Mutating a minibinder against a Casjensviridae tail assembly chaperone

The starting design is a helical minibinder of 82 residues, and its target is a tail assembly chaperone from unclassified Casjensviridae, possibly a single domain of it.

Target sequence: MDTPETFEIPSEPFSFNGKTVQLRGLTLAHIIFIVREHRPALEKLFDKAITGQVEASGFAVAMELAEDFGPVAGRLIACGMGKPELADQMAQLPASAQIVALEIVVRLTLKQEGGLEKADGDRHADVDPGESGNVPASLNQWLYGIRQQVSLLLAYGHREAKSYTLGMVELEAKIVLERLQRQSVGDAALTRLAISSIPNQSVDPKSTKSAAKAFDEILKRSL

Starting design: SEDEKIEKKIEEFLKDLDPRLLERLEKVAEKVEKGKEDFSKEEYFLFVAVAAFFAKKYGFDKKQLKKAFKIMRKLLKELKKK

Every structure and effect on binding here is a computed guess, presumably reasonable but not measured.

Binder helix 3 lies across a largely hydrophobic surface, with Y44, F45, F47 and F53 among them reaching target L45, V54, F59, F69 and I99. Helices 1 and 2 lean on the target helix running from A95 to R107, where binder R24 forms a salt bridge with target E103. Helix 4 gathers around target F59. Each candidate is made from the best design so far, the incumbent, and its mutations carry forward only if it takes that place.

The first candidate is F13N/L17H. Binder F13, in helix 1, rests on target A95, S96 and I99, and L17, in the following loop, rests on S96. The takeaway for F13N/L17H is that predicted binding deteriorates. N13 only grazes target S96, and H17 grazes S96 and V100. Polar side chains probably cover this patch less well, though the two effects cannot be separated.

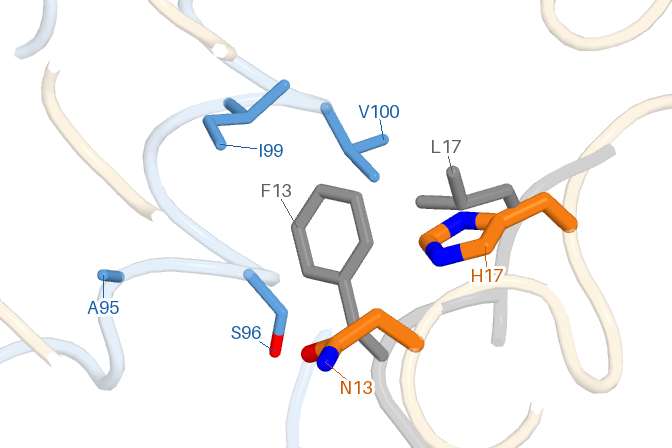
F13N/L17H beside target A95, S96, I99 and V100, with old side chains in gray, new ones in orange and target residues in blue. These views use one predicted model apiece and draw its polar contacts as dashes; only those that persist from model to model count as bonds in the text.

R24D/F39R replaces the helix 2 arginine that pairs with target E103 near R107, and a loop phenylalanine lying on target V54. The pair leaves the binder neither more nor less potent in the prediction. D24 now faces the like charge of target E103, while R39 makes a backbone hydrogen bond to target K48. Gains and losses may cancel.

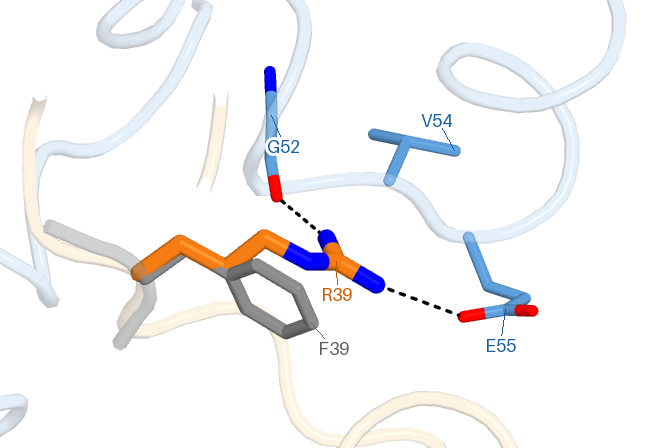
F39R with target G52, V54 and E55.

F45L/A52I alters helix 3, where F45 contacts target L45, F69, L102 and V106, and A52 sits against target A62 and F69. This variant is predicted to bind the target far worse. No reliable pose emerges, so there are no new contacts to read. Leucine may underfill one site, or branched isoleucine may crowd the other.

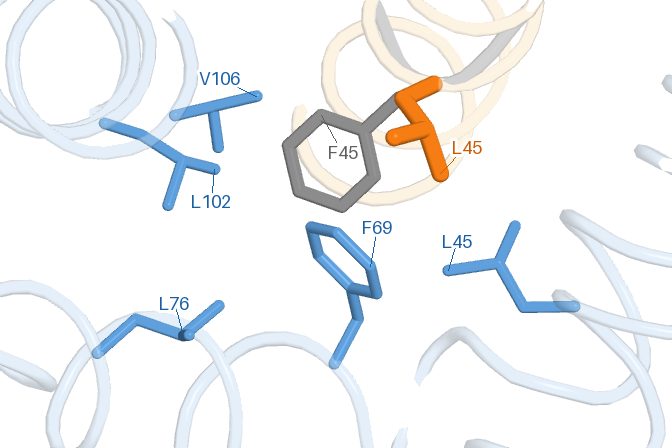
F45L laid onto the incumbent's pose, with target L45, F69, L76, L102 and V106.

A51M lengthens a helix 3 residue that just brushes target F59 and A62. The upshot is that computed binding holds steady. M51 settles on target F59, but binder V32 and K62 lose their contacts with that ring, which suggests an exchange with little net gain.

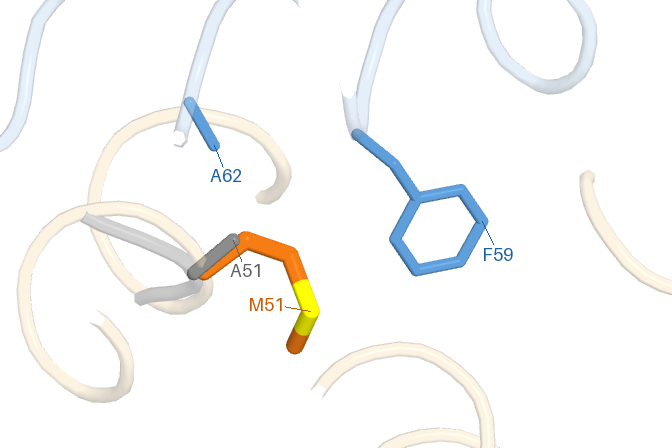
A51M with target F59 and A62.

K41L changes a lysine early in helix 3 that has no lasting contact with the target. It renders the binder more potent in the prediction and becomes the incumbent. L41 reaches target F46, L110 and W142, and binder Y44 gains a hydrogen bond to the backbone of target L45. Leucine probably extends the interface onto a nonpolar patch that suits a charged side chain poorly.

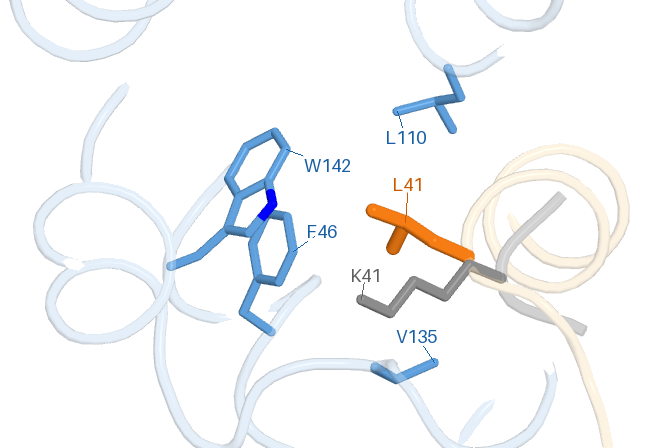
K41L with target F46, L110, V135 and W142.

L17V shortens the loop leucine that rests on target S96. This variant is expected to bind worse, and the incumbent stays. V17 only skims target S96 and V100, and binder Y44 loses its hydrogen bond to the target backbone. Valine's shorter reach may loosen the fit in this particular background.

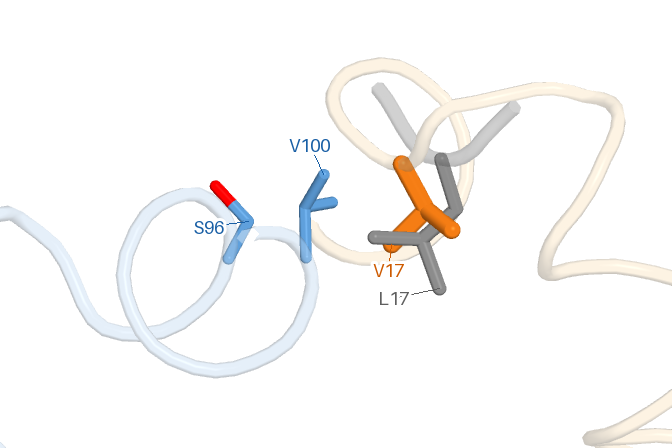
L17V with target S96 and V100.

A49F/F53L changes two positions a turn apart in helix 3. A49 touches target F69, while F53 covers target F69, A95, Q98 and I99. The takeaway is that predicted binding improves, and both mutations join K41L in the incumbent. F49 nestles among target L45, L65, F69, L76, L102 and V106, while L53 keeps the partners F53 had. Filling a hydrophobic pocket beyond alanine's reach is the likely reason, although neither mutation is tested alone.

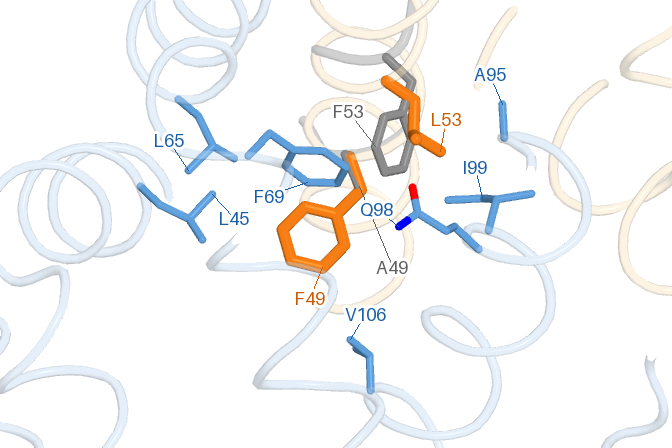
A49F/F53L with target L45, L65, F69, A95, Q98, I99 and V106.

E42K/F49W reverses the charge of a helix 3 glutamate lying against target R107 and enlarges the ring in that pocket. Together they render the binder far less potent, as modelled. K42 only brushes target D128, and W49 keeps target F69, L102 and V106 but loses L45, L65 and L76. Tryptophan may be too bulky to seat properly, and lysine may be repelled by target R107. Either could drive the loss.

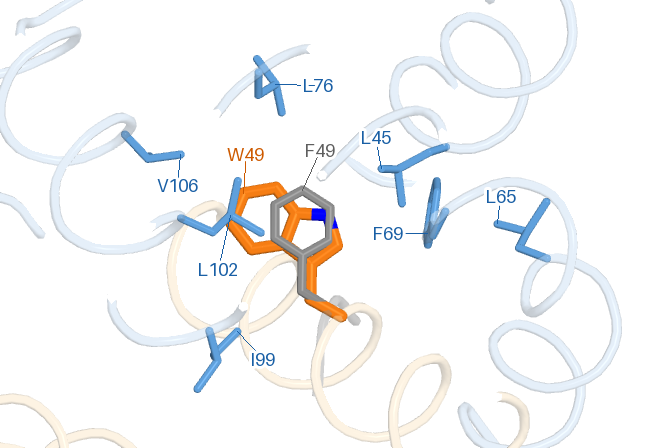
F49W with target L45, L65, F69, L76, L102 and V106.

E37K/K56R changes a loop glutamate near the like charge of target E55, and a helix 3 lysine that now only grazes target A66 and E67. The variant is predicted to bind about the same. K37 brushes target G52, while R56 lies on target A66 and hydrogen bonds to the E67 backbone. Loss of the salt bridge between binder R20 and target E103 may offset this.

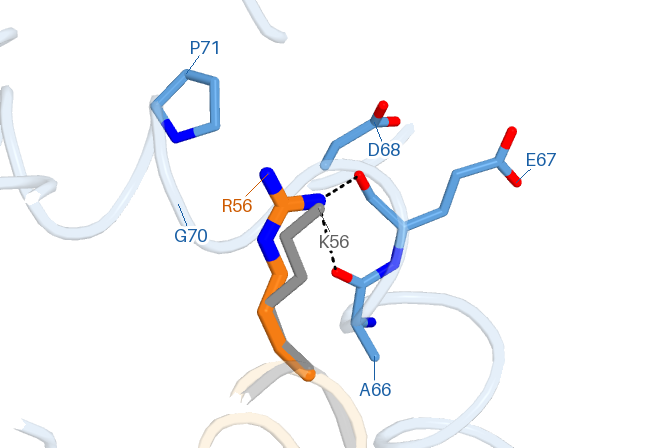
K56R with target A66, E67, D68, G70 and P71.

Y44K/D61N replaces a helix 3 tyrosine that contacts target L45, K48, A49 and V54, and a loop aspartate at the fringe of target M63. The upshot is that modelled binding holds steady. K44 lies along target I50 and V54 and hydrogen bonds to the I50 backbone, while N61 stays at the fringe. Lysine's long chain and polar tip may stand in for tyrosine's ring and hydroxyl.

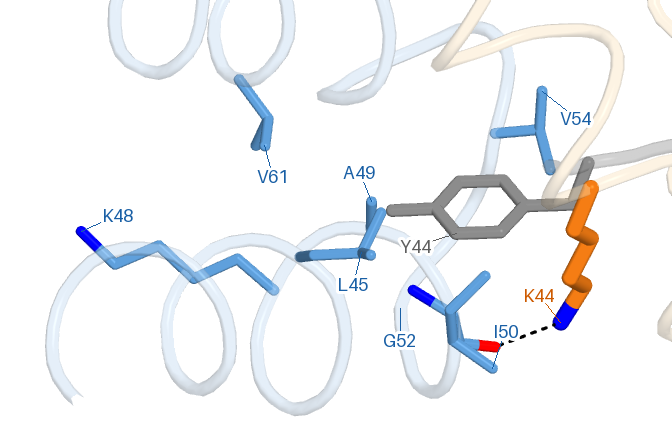
Y44K with target L45, K48, A49, I50 and V54.

L17V/Y44K combines two earlier mutations, at the leucine on target S96 and the tyrosine beside target L45 and V54. They leave the binder neither stronger nor weaker in predicted binding. V17 again skims target S96 and V100, and K44 again finds target I50. The earlier cost of L17V does not show, and the contacts do not settle whether Y44K or the newer incumbent absorbs it.

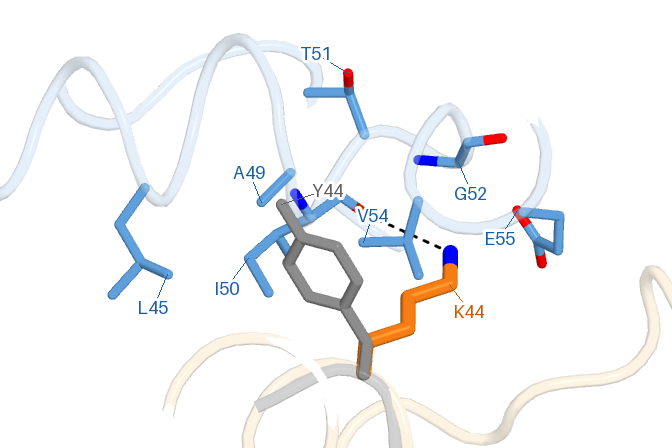
Y44K with target L45, A49, I50, T51 and V54.

D61N alone removes the charge from the loop residue that scarcely meets target M63. This variant is computed to bind about as well as the incumbent. N61 makes the same faint contact, so the charge probably matters little.

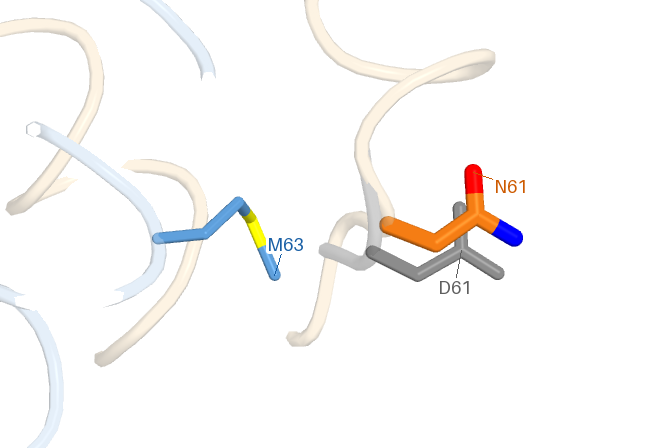
D61N with target M63.

L21W/K57L changes a helix 2 leucine on target V100 and E103, and a helix 3 lysine that touches target A95 and hydrogen bonds to Q98 and the backbones of A91 and L93. The takeaway is that predicted binding stays level. W21 adds contact with target I104 and a hydrogen bond to E103, while L57 loses the lysine's bonds and only grazes target A95. One change may pay for the other.

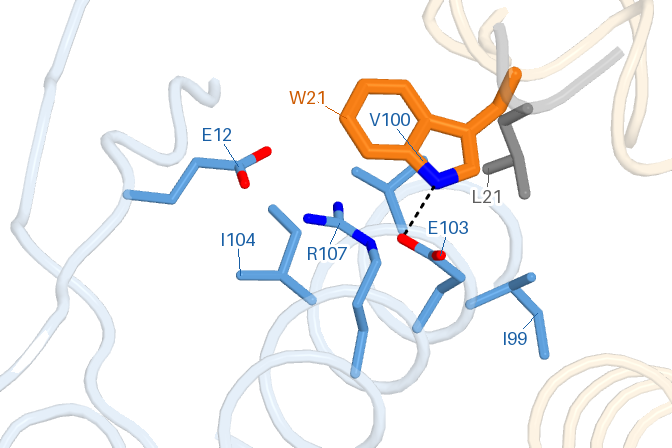
L21W with target I99, V100, E103, I104 and R107.

E37K alone reverses the loop charge near target E55. It renders the binder neither more nor less potent in the model. K37 finds no steady partner, and binder R20 again loses its salt bridge to target E103. The original repulsion is probably mild.

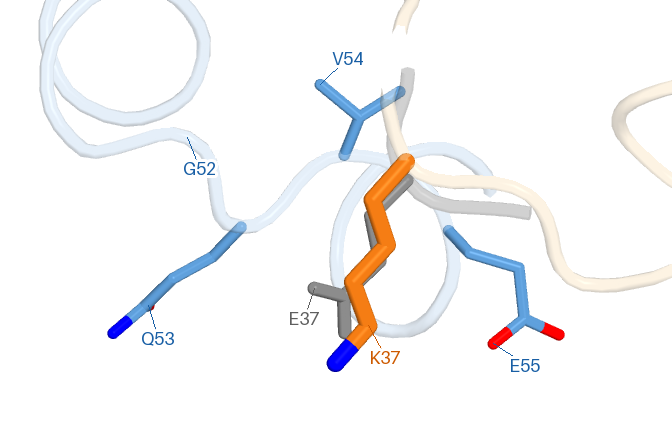
E37K with target G52, Q53, V54 and E55.

Y44M/L53S replaces the tyrosine on target L45, K48, A49 and V54, and the leucine on target F69, A95, Q98 and I99. The variant is expected to bind about the same. M44 retains only target A49, and S53 only target F69. The contacts do not explain why losing so much packing costs so little.

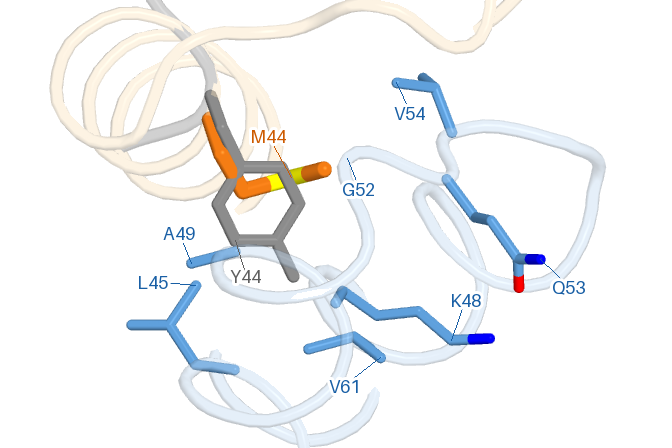
Y44M with target L45, K48, A49 and V54.

K56P/D61M changes two residues in light contact, the helix 3 lysine by target A66 and E67 and the loop aspartate by target M63. The upshot is that predicted binding deteriorates sharply. P56 sits on target A66, M61 has no lasting contact, and binder F49 loses target L65. Proline lacks a backbone amide hydrogen and plausibly distorts helix 3 where arginine is tolerated, though a cost from D61M cannot be excluded.

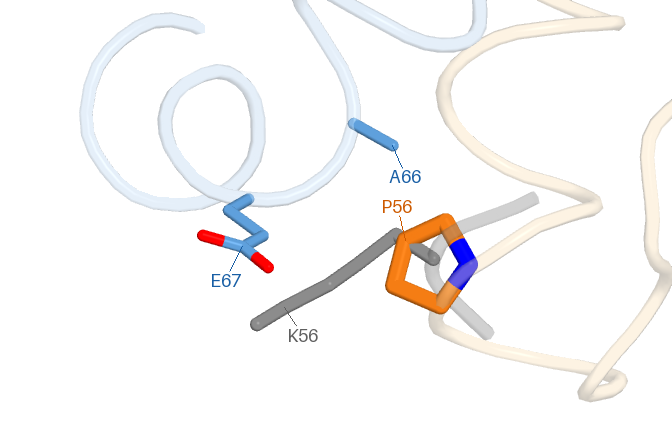
K56P with target A66 and E67.

The best design overall is K41L/A49F/F53L. It is predicted to bind far better than the start, with a confidently modelled interface.

Final design: SEDEKIEKKIEEFLKDLDPRLLERLEKVAEKVEKGKEDFSLEEYFLFVFVAALFAKKYGFDKKQLKKAFKIMRKLLKELKKK

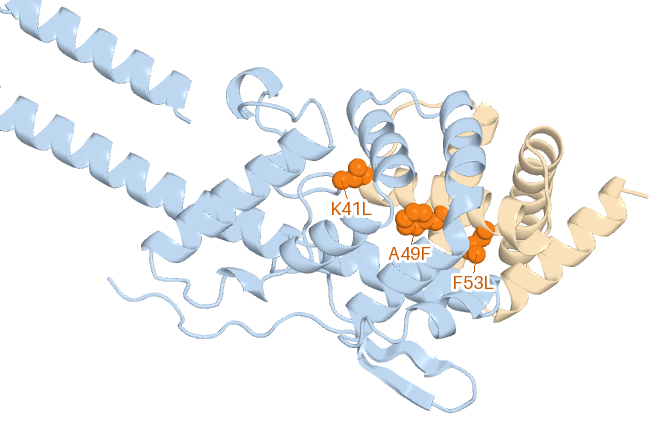
The whole final complex, with the target in pale blue, the binder in pale orange and the K41L/A49F/F53L side chains as orange spheres.

Against this target, the predictions favor an unbroken helix 3 with a well-fitted hydrophobic face. That means leucine at binder position 41 beside target L110, and phenylalanine at 49 in the pocket around target F69, L76 and L102, accompanied by leucine at 53. They also favor keeping binder F45 with a small A52, and nonpolar F13 and L17 over target S96, though this evidence comes mostly from paired mutations. Binder F47 and helix 4 flank target F59 but go untested.

Binder positions 21, 24, 37, 39, 44, 51, 53 and 57 accept substitutions in the combinations tried, and new hydrogen bonds or charge changes at the rim bring no clear predicted gain. The combinations to avoid are polar residues at 13 and 17, a smaller 45 with a bulkier 52, tryptophan at 49 with lysine at 42, and proline at 56 with methionine at 61.